User: My target is a RimM N-terminal domain-containing protein from the FCB group, possibly just one domain of it.

Target: MNKVVVRTLKGETIKGYTGDFSRSKPSFLLSSDDGSVRINQIIRLKDLKAVFFVKAFDGNFLYKKKLYFDEDSSYGKRVVVKFKDGEEFIGRVETMHSDSEYSGFFIFPLDTDSNTIRAFILNGSIESIRLYK

Starting antibody Fv: VH: DVQLQESGPSLVKPSQTLSLTCSVTGDSISSGKWSWIRKFPGNRLEYMGYVSYSGSTYYNPSLKSRISITRDTSKNQYYLDLNSVTTEDTATYYCANDKLEYWGQGTLVTVSA VL: DIVLTQSPATLSVTPGNSVSLSCRASQSVELSLHWYQQKSHESPRLLIKYVFLLMSGIPSRFRGRGRGTRFRLSINSVETEDFGMYFCQQSESRPWTFGGGTKLEIK

Folding the sequences together gives this model.
Amino acid sequence: MNKVVVRTLKGETIKGYTGDFSRSKPSFLLSSDDGSVRINQIIRLKDLKAVFFVKAFDGNFLYKKKLYFDEDSSYGKRVVVKFKDGEEFIGRVETMHSDSEYSGFFIFPLDTDSNTIRAFILNGSIESIRLYK
Amino acid sequence: DVQLQESGPSLVKPSQTLSLTCSVTGDSISSGKWSWIRKFPGNRLEYMGYVSYSGSTYYNPSLKSRISITRDTSKNQYYLDLNSVTTEDTATYYCANDKLEYWGQGTLVTVSA
Amino acid sequence: DIVLTQSPATLSVTPGNSVSLSCRASQSVELSLHWYQQKSHESPRLLIKYVFLLMSGIPSRFRGRGRGTRFRLSINSVETEDFGMYFCQQSESRPWTFGGGTKLEIK
Repeated sequence: MNKVVVRTLKGETIKGYTGDFSRSKPSFLLSSDDGSVRINQIIRLKDLKAVFFVKAFDGNFLYKKKLYFDEDSSYGKRVVVKFKDGEEFIGRVETMHSDSEYSGFFIFPLDTDSNTIRAFILNGSIESIRLYK
Repeated sequence: DVQLQESGPSLVKPSQTLSLTCSVTGDSISSGKWSWIRKFPGNRLEYMGYVSYSGSTYYNPSLKSRISITRDTSKNQYYLDLNSVTTEDTATYYCANDKLEYWGQGTLVTVSA
Repeated sequence: DIVLTQSPATLSVTPGNSVSLSCRASQSVELSLHWYQQKSHESPRLLIKYVFLLMSGIPSRFRGRGRGTRFRLSINSVETEDFGMYFCQQSESRPWTFGGGTKLEIK
């Protein structure tokens, strides 16, 4: 089961576990626990900004993001994704084309110490994308 | 859903000013940038310029001082004025949003004596 | 100005076959390259932004690739509704410019 933080286009944040996420399916099951009751909900990809696969739900408040990354020439393209909400994500995309029927792609943070392991970004949430320099 | 619609004369005489209106529904022109594009006979597209929510403008240098793009936020409309037209300004004129994602239907303007 | 050169000017294809359209920029536009379709009597329709990001409602048979000065739009298994004009457009440098277009027509 993967720990995920789901961000919706409406700005909601939903945290939970999933075992059935697939970029080729229109939805996936998200399971969360509020202490005594397991809550299951169906999450539709078309409603999302992104799905973040994370190490921990709350992250590390003291962690300072790395702004500089050593050269690594062999994997994918290094990009900066600017979301429509103004957030930016710096990561590596192994291919430069969408490979999901639901118009999204995986991105891997350049900062390997980040709480985010990988993210699935929906194209509709993106304002712009540029090469990381 | 954002919709844009051009309106104005379909025929303009040489040396006159071509004036068009873009009416916007489904979004407010109080934010973002609002563009004009034209398509010449022979499928050549030209980005003409924009007006922003603040009234600041950008104009394609090829149009120099002939172009003016203005807006009226109370009507949710923005406007194109192209001065001193010639037959070379005959084209289909489109309005579009900032990212050129939403386009009007286009209006053919013929410049002819 | 950045000149975008599209080739071929006309591409004839039998429905069901795949095609690839070329766009070459006179100088680097990095990833700021976008693709439009325009059918007869219609406005341009944004298909792909930033090289590879499909717009909502665009079928996955459309794919973009490239960076810098060389870009391609691929259409796998062309359908009859795909015939029309295709334009690339750059937003890296002002003025924003369009390619001359490729006409995709039935063979």

Where is the site?

Reply: It centres on the target's strand from Glu127 to Leu131, plus nearby Met96, Phe105, Asn123 and Ile126, and mainly meets the light chain. Numbering is sequential along each chain. All structures and binding changes here are computed, not measured.

User: What does light L53I+W96Y do?

Reply: Light Leu53, in CDR-L2, touches target Phe105, Asn123, Ile126 and Ile129; light Trp96, in CDR-L3, has no consistent contact. The pair is predicted to be harmless, but the start remains the baseline. Ile53 keeps all but Ile126, Tyr96 stays uninvolved, and light Leu54 loses its hydrogen bond to target Asn123. Similar hydrophobic bulk probably suffices.

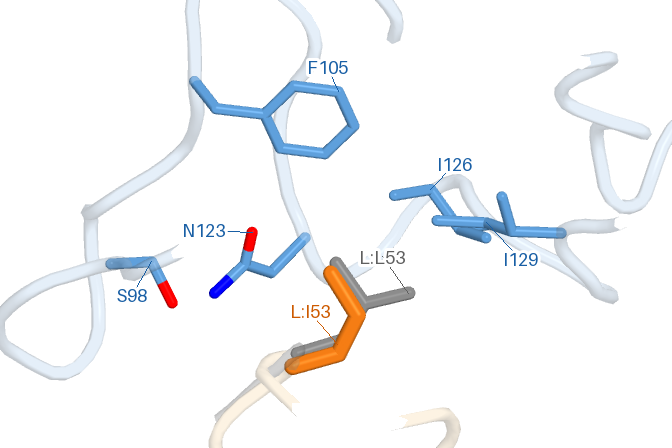
Light L53I near target Phe105 and Ile129, with the old side chain gray, the new orange and target residues blue. Dashes in these pictures mark polar contacts in a single prediction; only those that persist from model to model count as bonds in the text.

User: And light L31T+F52H?

Reply: Light Leu31, in CDR-L1, rests against target Arg130 and Leu131; light Phe52, in CDR-L2, against target Met96, Phe105 and Ile129. The mutant ranks far worse and cannot be placed reliably. Both replacements are more polar, probably a poor match for this largely hydrophobic surface.

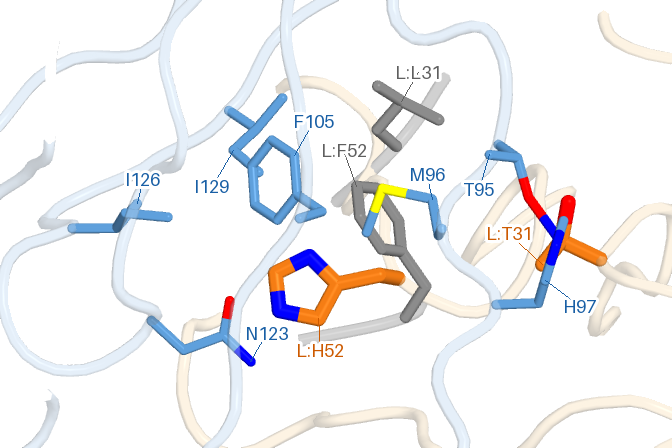
Light L31T+F52H with target Met96, Phe105 and Ile129.

User: What about light Y50L+F52L?

Reply: Light Tyr50, also in CDR-L2, lies against target Ser128 and Ile129, beside light Phe52's hydrophobic patch. This is a far poorer predicted binder, with no dependable pose. Two leucines may cover less surface than two rings.

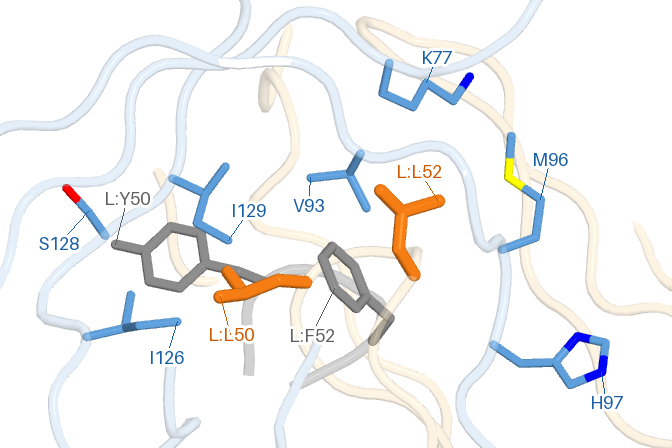
Light Y50L+F52L with target Met96, Ser128 and Ile129.

User: Light L31E+F52Y?

Reply: The old residues cover target Arg130, Leu131 and the Met96 patch. The mutant is predicted to bind much more weakly, and its placement is uncertain. Burying either a charge or a hydroxyl could be costly.

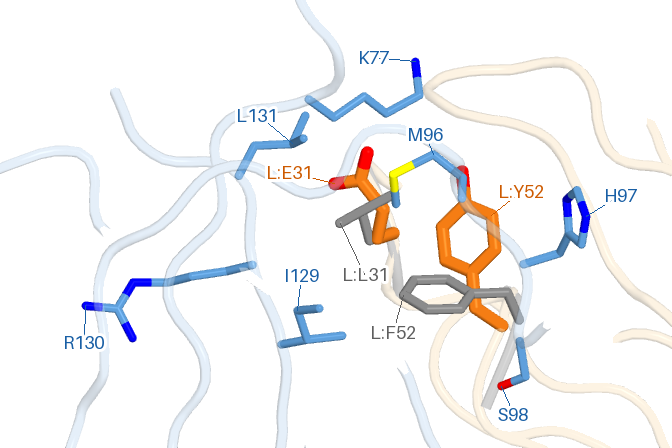
Light L31E+F52Y laid onto the baseline pose, near target Met96 and Leu131.

User: How does light F52Y+L54P fare?

Reply: Light Phe52 meets that same patch, while the backbone of light Leu54, in CDR-L2, hydrogen-bonds to target Asn123. The pair ranks far worse, leaving no trustworthy contacts. Proline lacks a backbone NH and may distort the loop, though tyrosine could also be responsible.

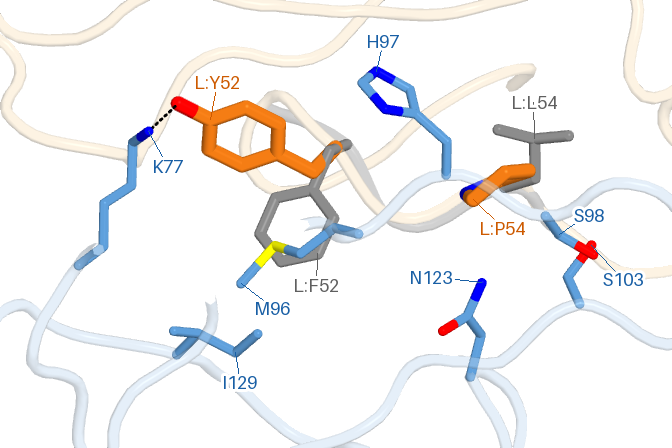
Light F52Y+L54P with target Met96 and Asn123.

User: And light K49P+L53F?

Reply: Light Lys49, in the framework, hydrogen-bonds to target Ile126's backbone, close to the like charge of target Lys84. Light Leu53 touches Ile126 too. The mutations are predicted to be very harmful, with no clear binding mode. Proline removes the lysine's bonding group, and phenylalanine may crowd its neighbours.

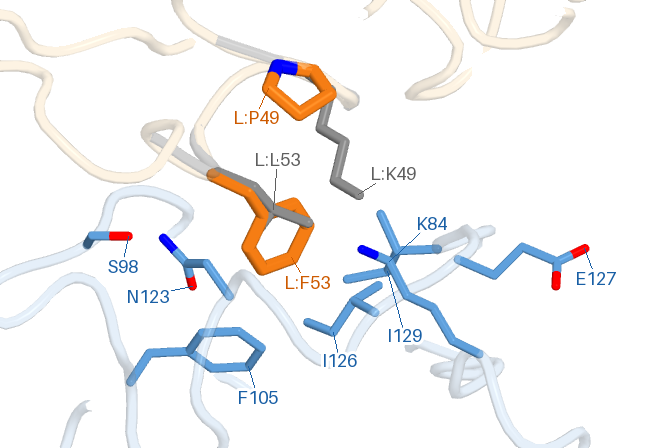
Light K49P+L53F laid onto the baseline pose, near target Lys84, Phe105 and Ile126.

User: What happens with light F52L+L54K?

Reply: Light Phe52 reaches target Met96, Phe105 and Ile129, and light Leu54 bonds to target Asn123. The mutant ranks worse. Leu52 touches only target Met96 and His97. Lys54 keeps the backbone bond and adds one to target Ser98's backbone, while light Ser60 meets target Asp99. These gains seemingly cannot replace the lost hydrophobic packing.

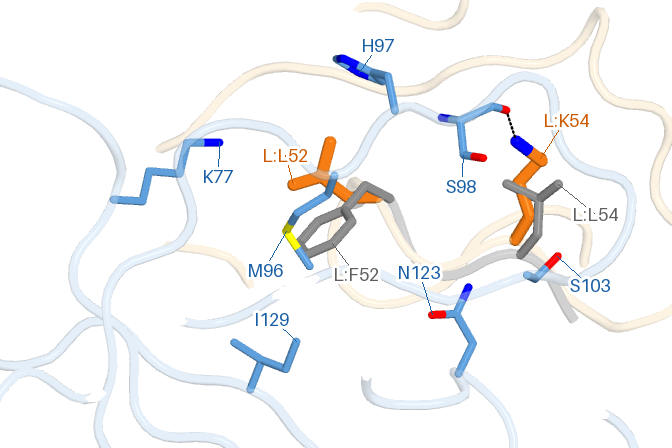
Light F52L+L54K with target Met96, His97, Ser98 and Asn123.

User: Light F52D+L53F?

Reply: Both original residues touch target Phe105 and Ile129. This is a much poorer predicted binder, lacking a reliable pose. A carboxylate probably suits that patch badly, and the larger ring at light 53 may add strain.

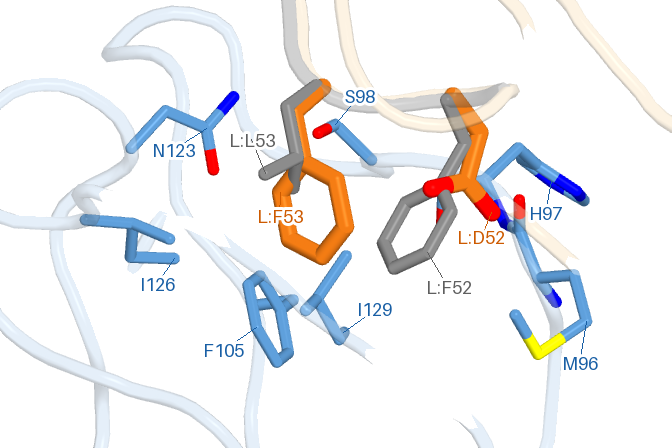
Light F52D+L53F laid onto the baseline pose, near target Phe105 and Ile129.

User: What about light L53W+L54N?

Reply: Light Leu53 nestles among target Phe105, Ile126 and Ile129, and both leucines contact target Asn123. The mutant ranks far worse and finds no convincing position. Tryptophan may be too large here, although its effect is not isolated.

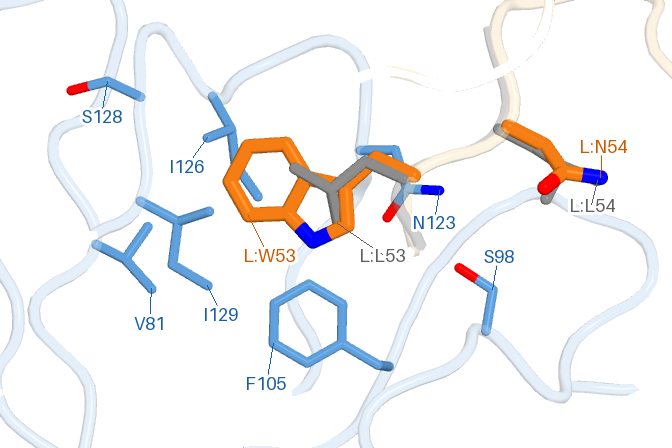
Light L53W+L54N laid onto the baseline pose, near target Phe105, Asn123 and Ile126.

User: And light F52W+L54R?

Reply: Light Phe52 covers target Met96, Phe105 and Ile129; light Leu54 supplies the backbone bond to target Asn123. The mutant is predicted to bind more tightly and becomes the baseline. Trp52 touches target Val93, Met96 and Ile129, and Arg54 preserves the bond. The broader ring may fill the patch better, but either mutation could contribute.

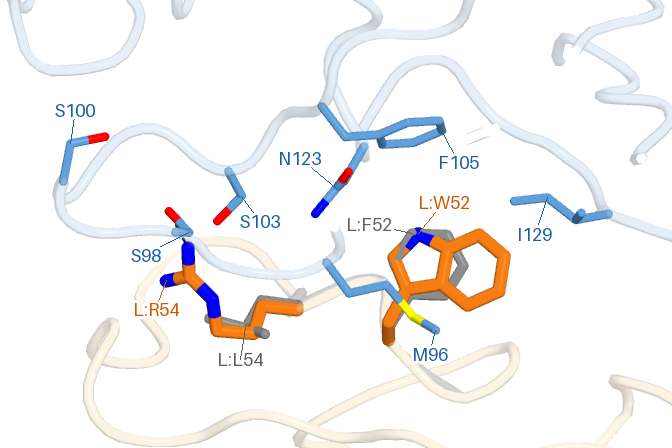
Light F52W+L54R with target Met96, Asn123 and Ile129.

User: How does light L31E+R54K compare?

Reply: Light Leu31 leans on target Arg130 and Leu131, and light Arg54 bonds to target Asn123. The pair ranks far worse than the new baseline, with uncertain placement. Lysine is a conservative replacement, so glutamate at a hydrophobic contact is the likelier cause.

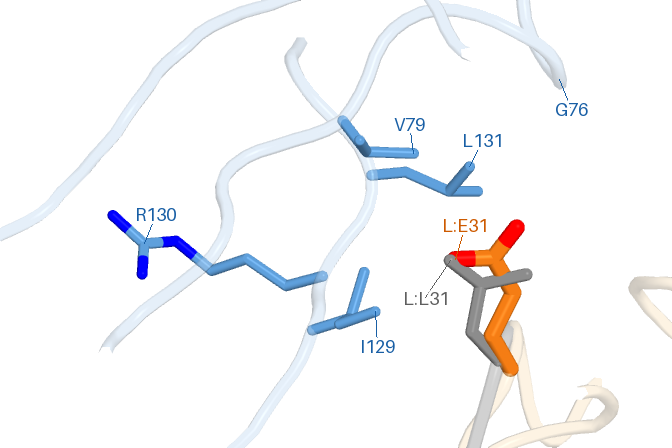
Light L31E laid onto the baseline pose, near target Arg130 and Leu131.

User: Light L31F+Y50L?

Reply: In this baseline, light Leu31 touches target Arg130 and Leu131, and light Tyr50 touches target Ser128. The mutant is predicted to bind far more weakly. Phe31 adds target Val79, Met96 and Ile129, and Leu50 retains Ser128, but light Glu30 stops touching target Leu131. The contacts do not readily explain so large a drop.

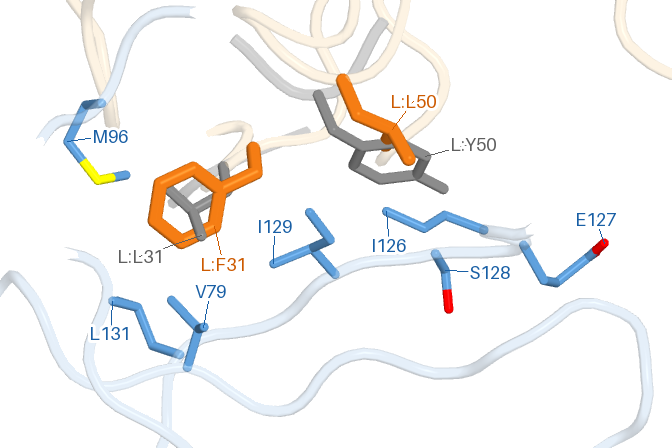
Light L31F+Y50L with target Val79, Ser128 and Leu131.

User: What does light E30D+L53I do?

Reply: Light Glu30, in CDR-L1, touches target Leu131 and forms a salt bridge with target Lys133. Light Leu53 meets target Phe105, Asn123, Ile126 and Ile129. The mutant ranks far better and becomes the baseline. Asp30 gives up the salt bridge, touches target Arg130 and Leu131, and hydrogen-bonds to Leu131's backbone. Ile53 keeps the same partners, and light Arg67 gains contact with Leu131. Since L53I changes little in its earlier pairing, the shorter acid plausibly matters more, though the two may cooperate.

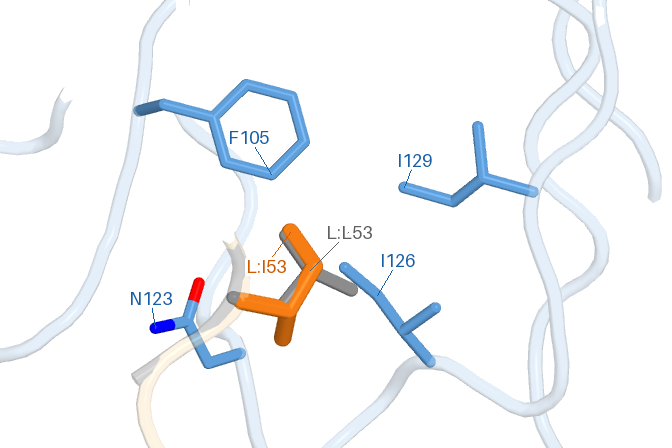
Light L53I with target Phe105, Asn123, Ile126 and Ile129.

User: And heavy K99H + light I53T?

Reply: Heavy Lys99, in CDR-H3, forms a salt bridge with target Glu127, while light Ile53 sits against the target's Phe105 patch. The pair is predicted to be very harmful, with no dependable pose. Mostly neutral histidine probably weakens the bridge, and threonine offers less hydrophobic surface.

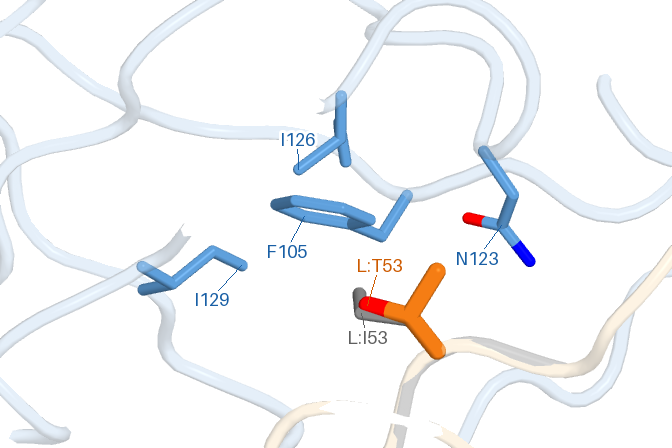
Light I53T laid onto the baseline pose, near target Phe105 and Ile126.

User: What about light Y50F+R54K?

Reply: Light Tyr50 contacts target Ser128 and Ile129; light Arg54 now bonds to target Ser100's backbone as well as Asn123. The mutant ranks about the same, so the baseline stays. Phe50 keeps both contacts, and Lys54 keeps only the Asn123 bond. The hydroxyl and the Ser100 bond both appear dispensable.

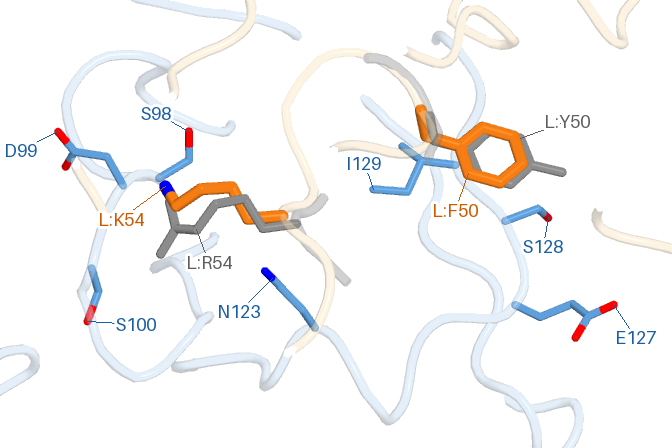
Light Y50F+R54K with target Ser100, Asn123, Ser128 and Ile129.

User: Which design is best overall?

Reply: The one carrying light E30D+F52W+L53I+L54R. It is a far better predicted binder than the start, with a confidently modelled interface.

Its sequence: VH: DVQLQESGPSLVKPSQTLSLTCSVTGDSISSGKWSWIRKFPGNRLEYMGYVSYSGSTYYNPSLKSRISITRDTSKNQYYLDLNSVTTEDTATYYCANDKLEYWGQGTLVTVSA VL: DIVLTQSPATLSVTPGNSVSLSCRASQSVDLSLHWYQQKSHESPRLLIKYVWIRMSGIPSRFRGRGRGTRFRLSINSVETEDFGMYFCQQSESRPWTFGGGTKLEIK

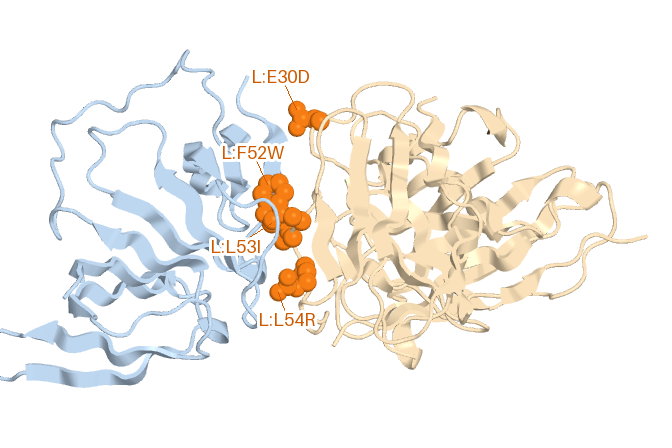
The whole final complex, target pale blue and binder pale orange, with side chains that differ from the start as orange spheres.

User: What does this target want from a binder?

Reply: The predictions favor a hydrophobic cluster around target Ile129: leucine at light 31, an aromatic ring at light 50, tryptophan at light 52, and isoleucine or leucine at light 53. Around it, they favor light Asp30 and Lys49 bonding to the target's backbone, light 54's backbone bonding to target Asn123, and heavy Lys99 pairing with target Glu127. Arginine or lysine appears suitable at light 54.

They disfavor polar or acidic replacements in the cluster, leucine at light 50 or 52, large rings at light 31 or 53, and proline at light 49 or 54. Because every mutant carries two mutations, these single-position preferences remain inferences.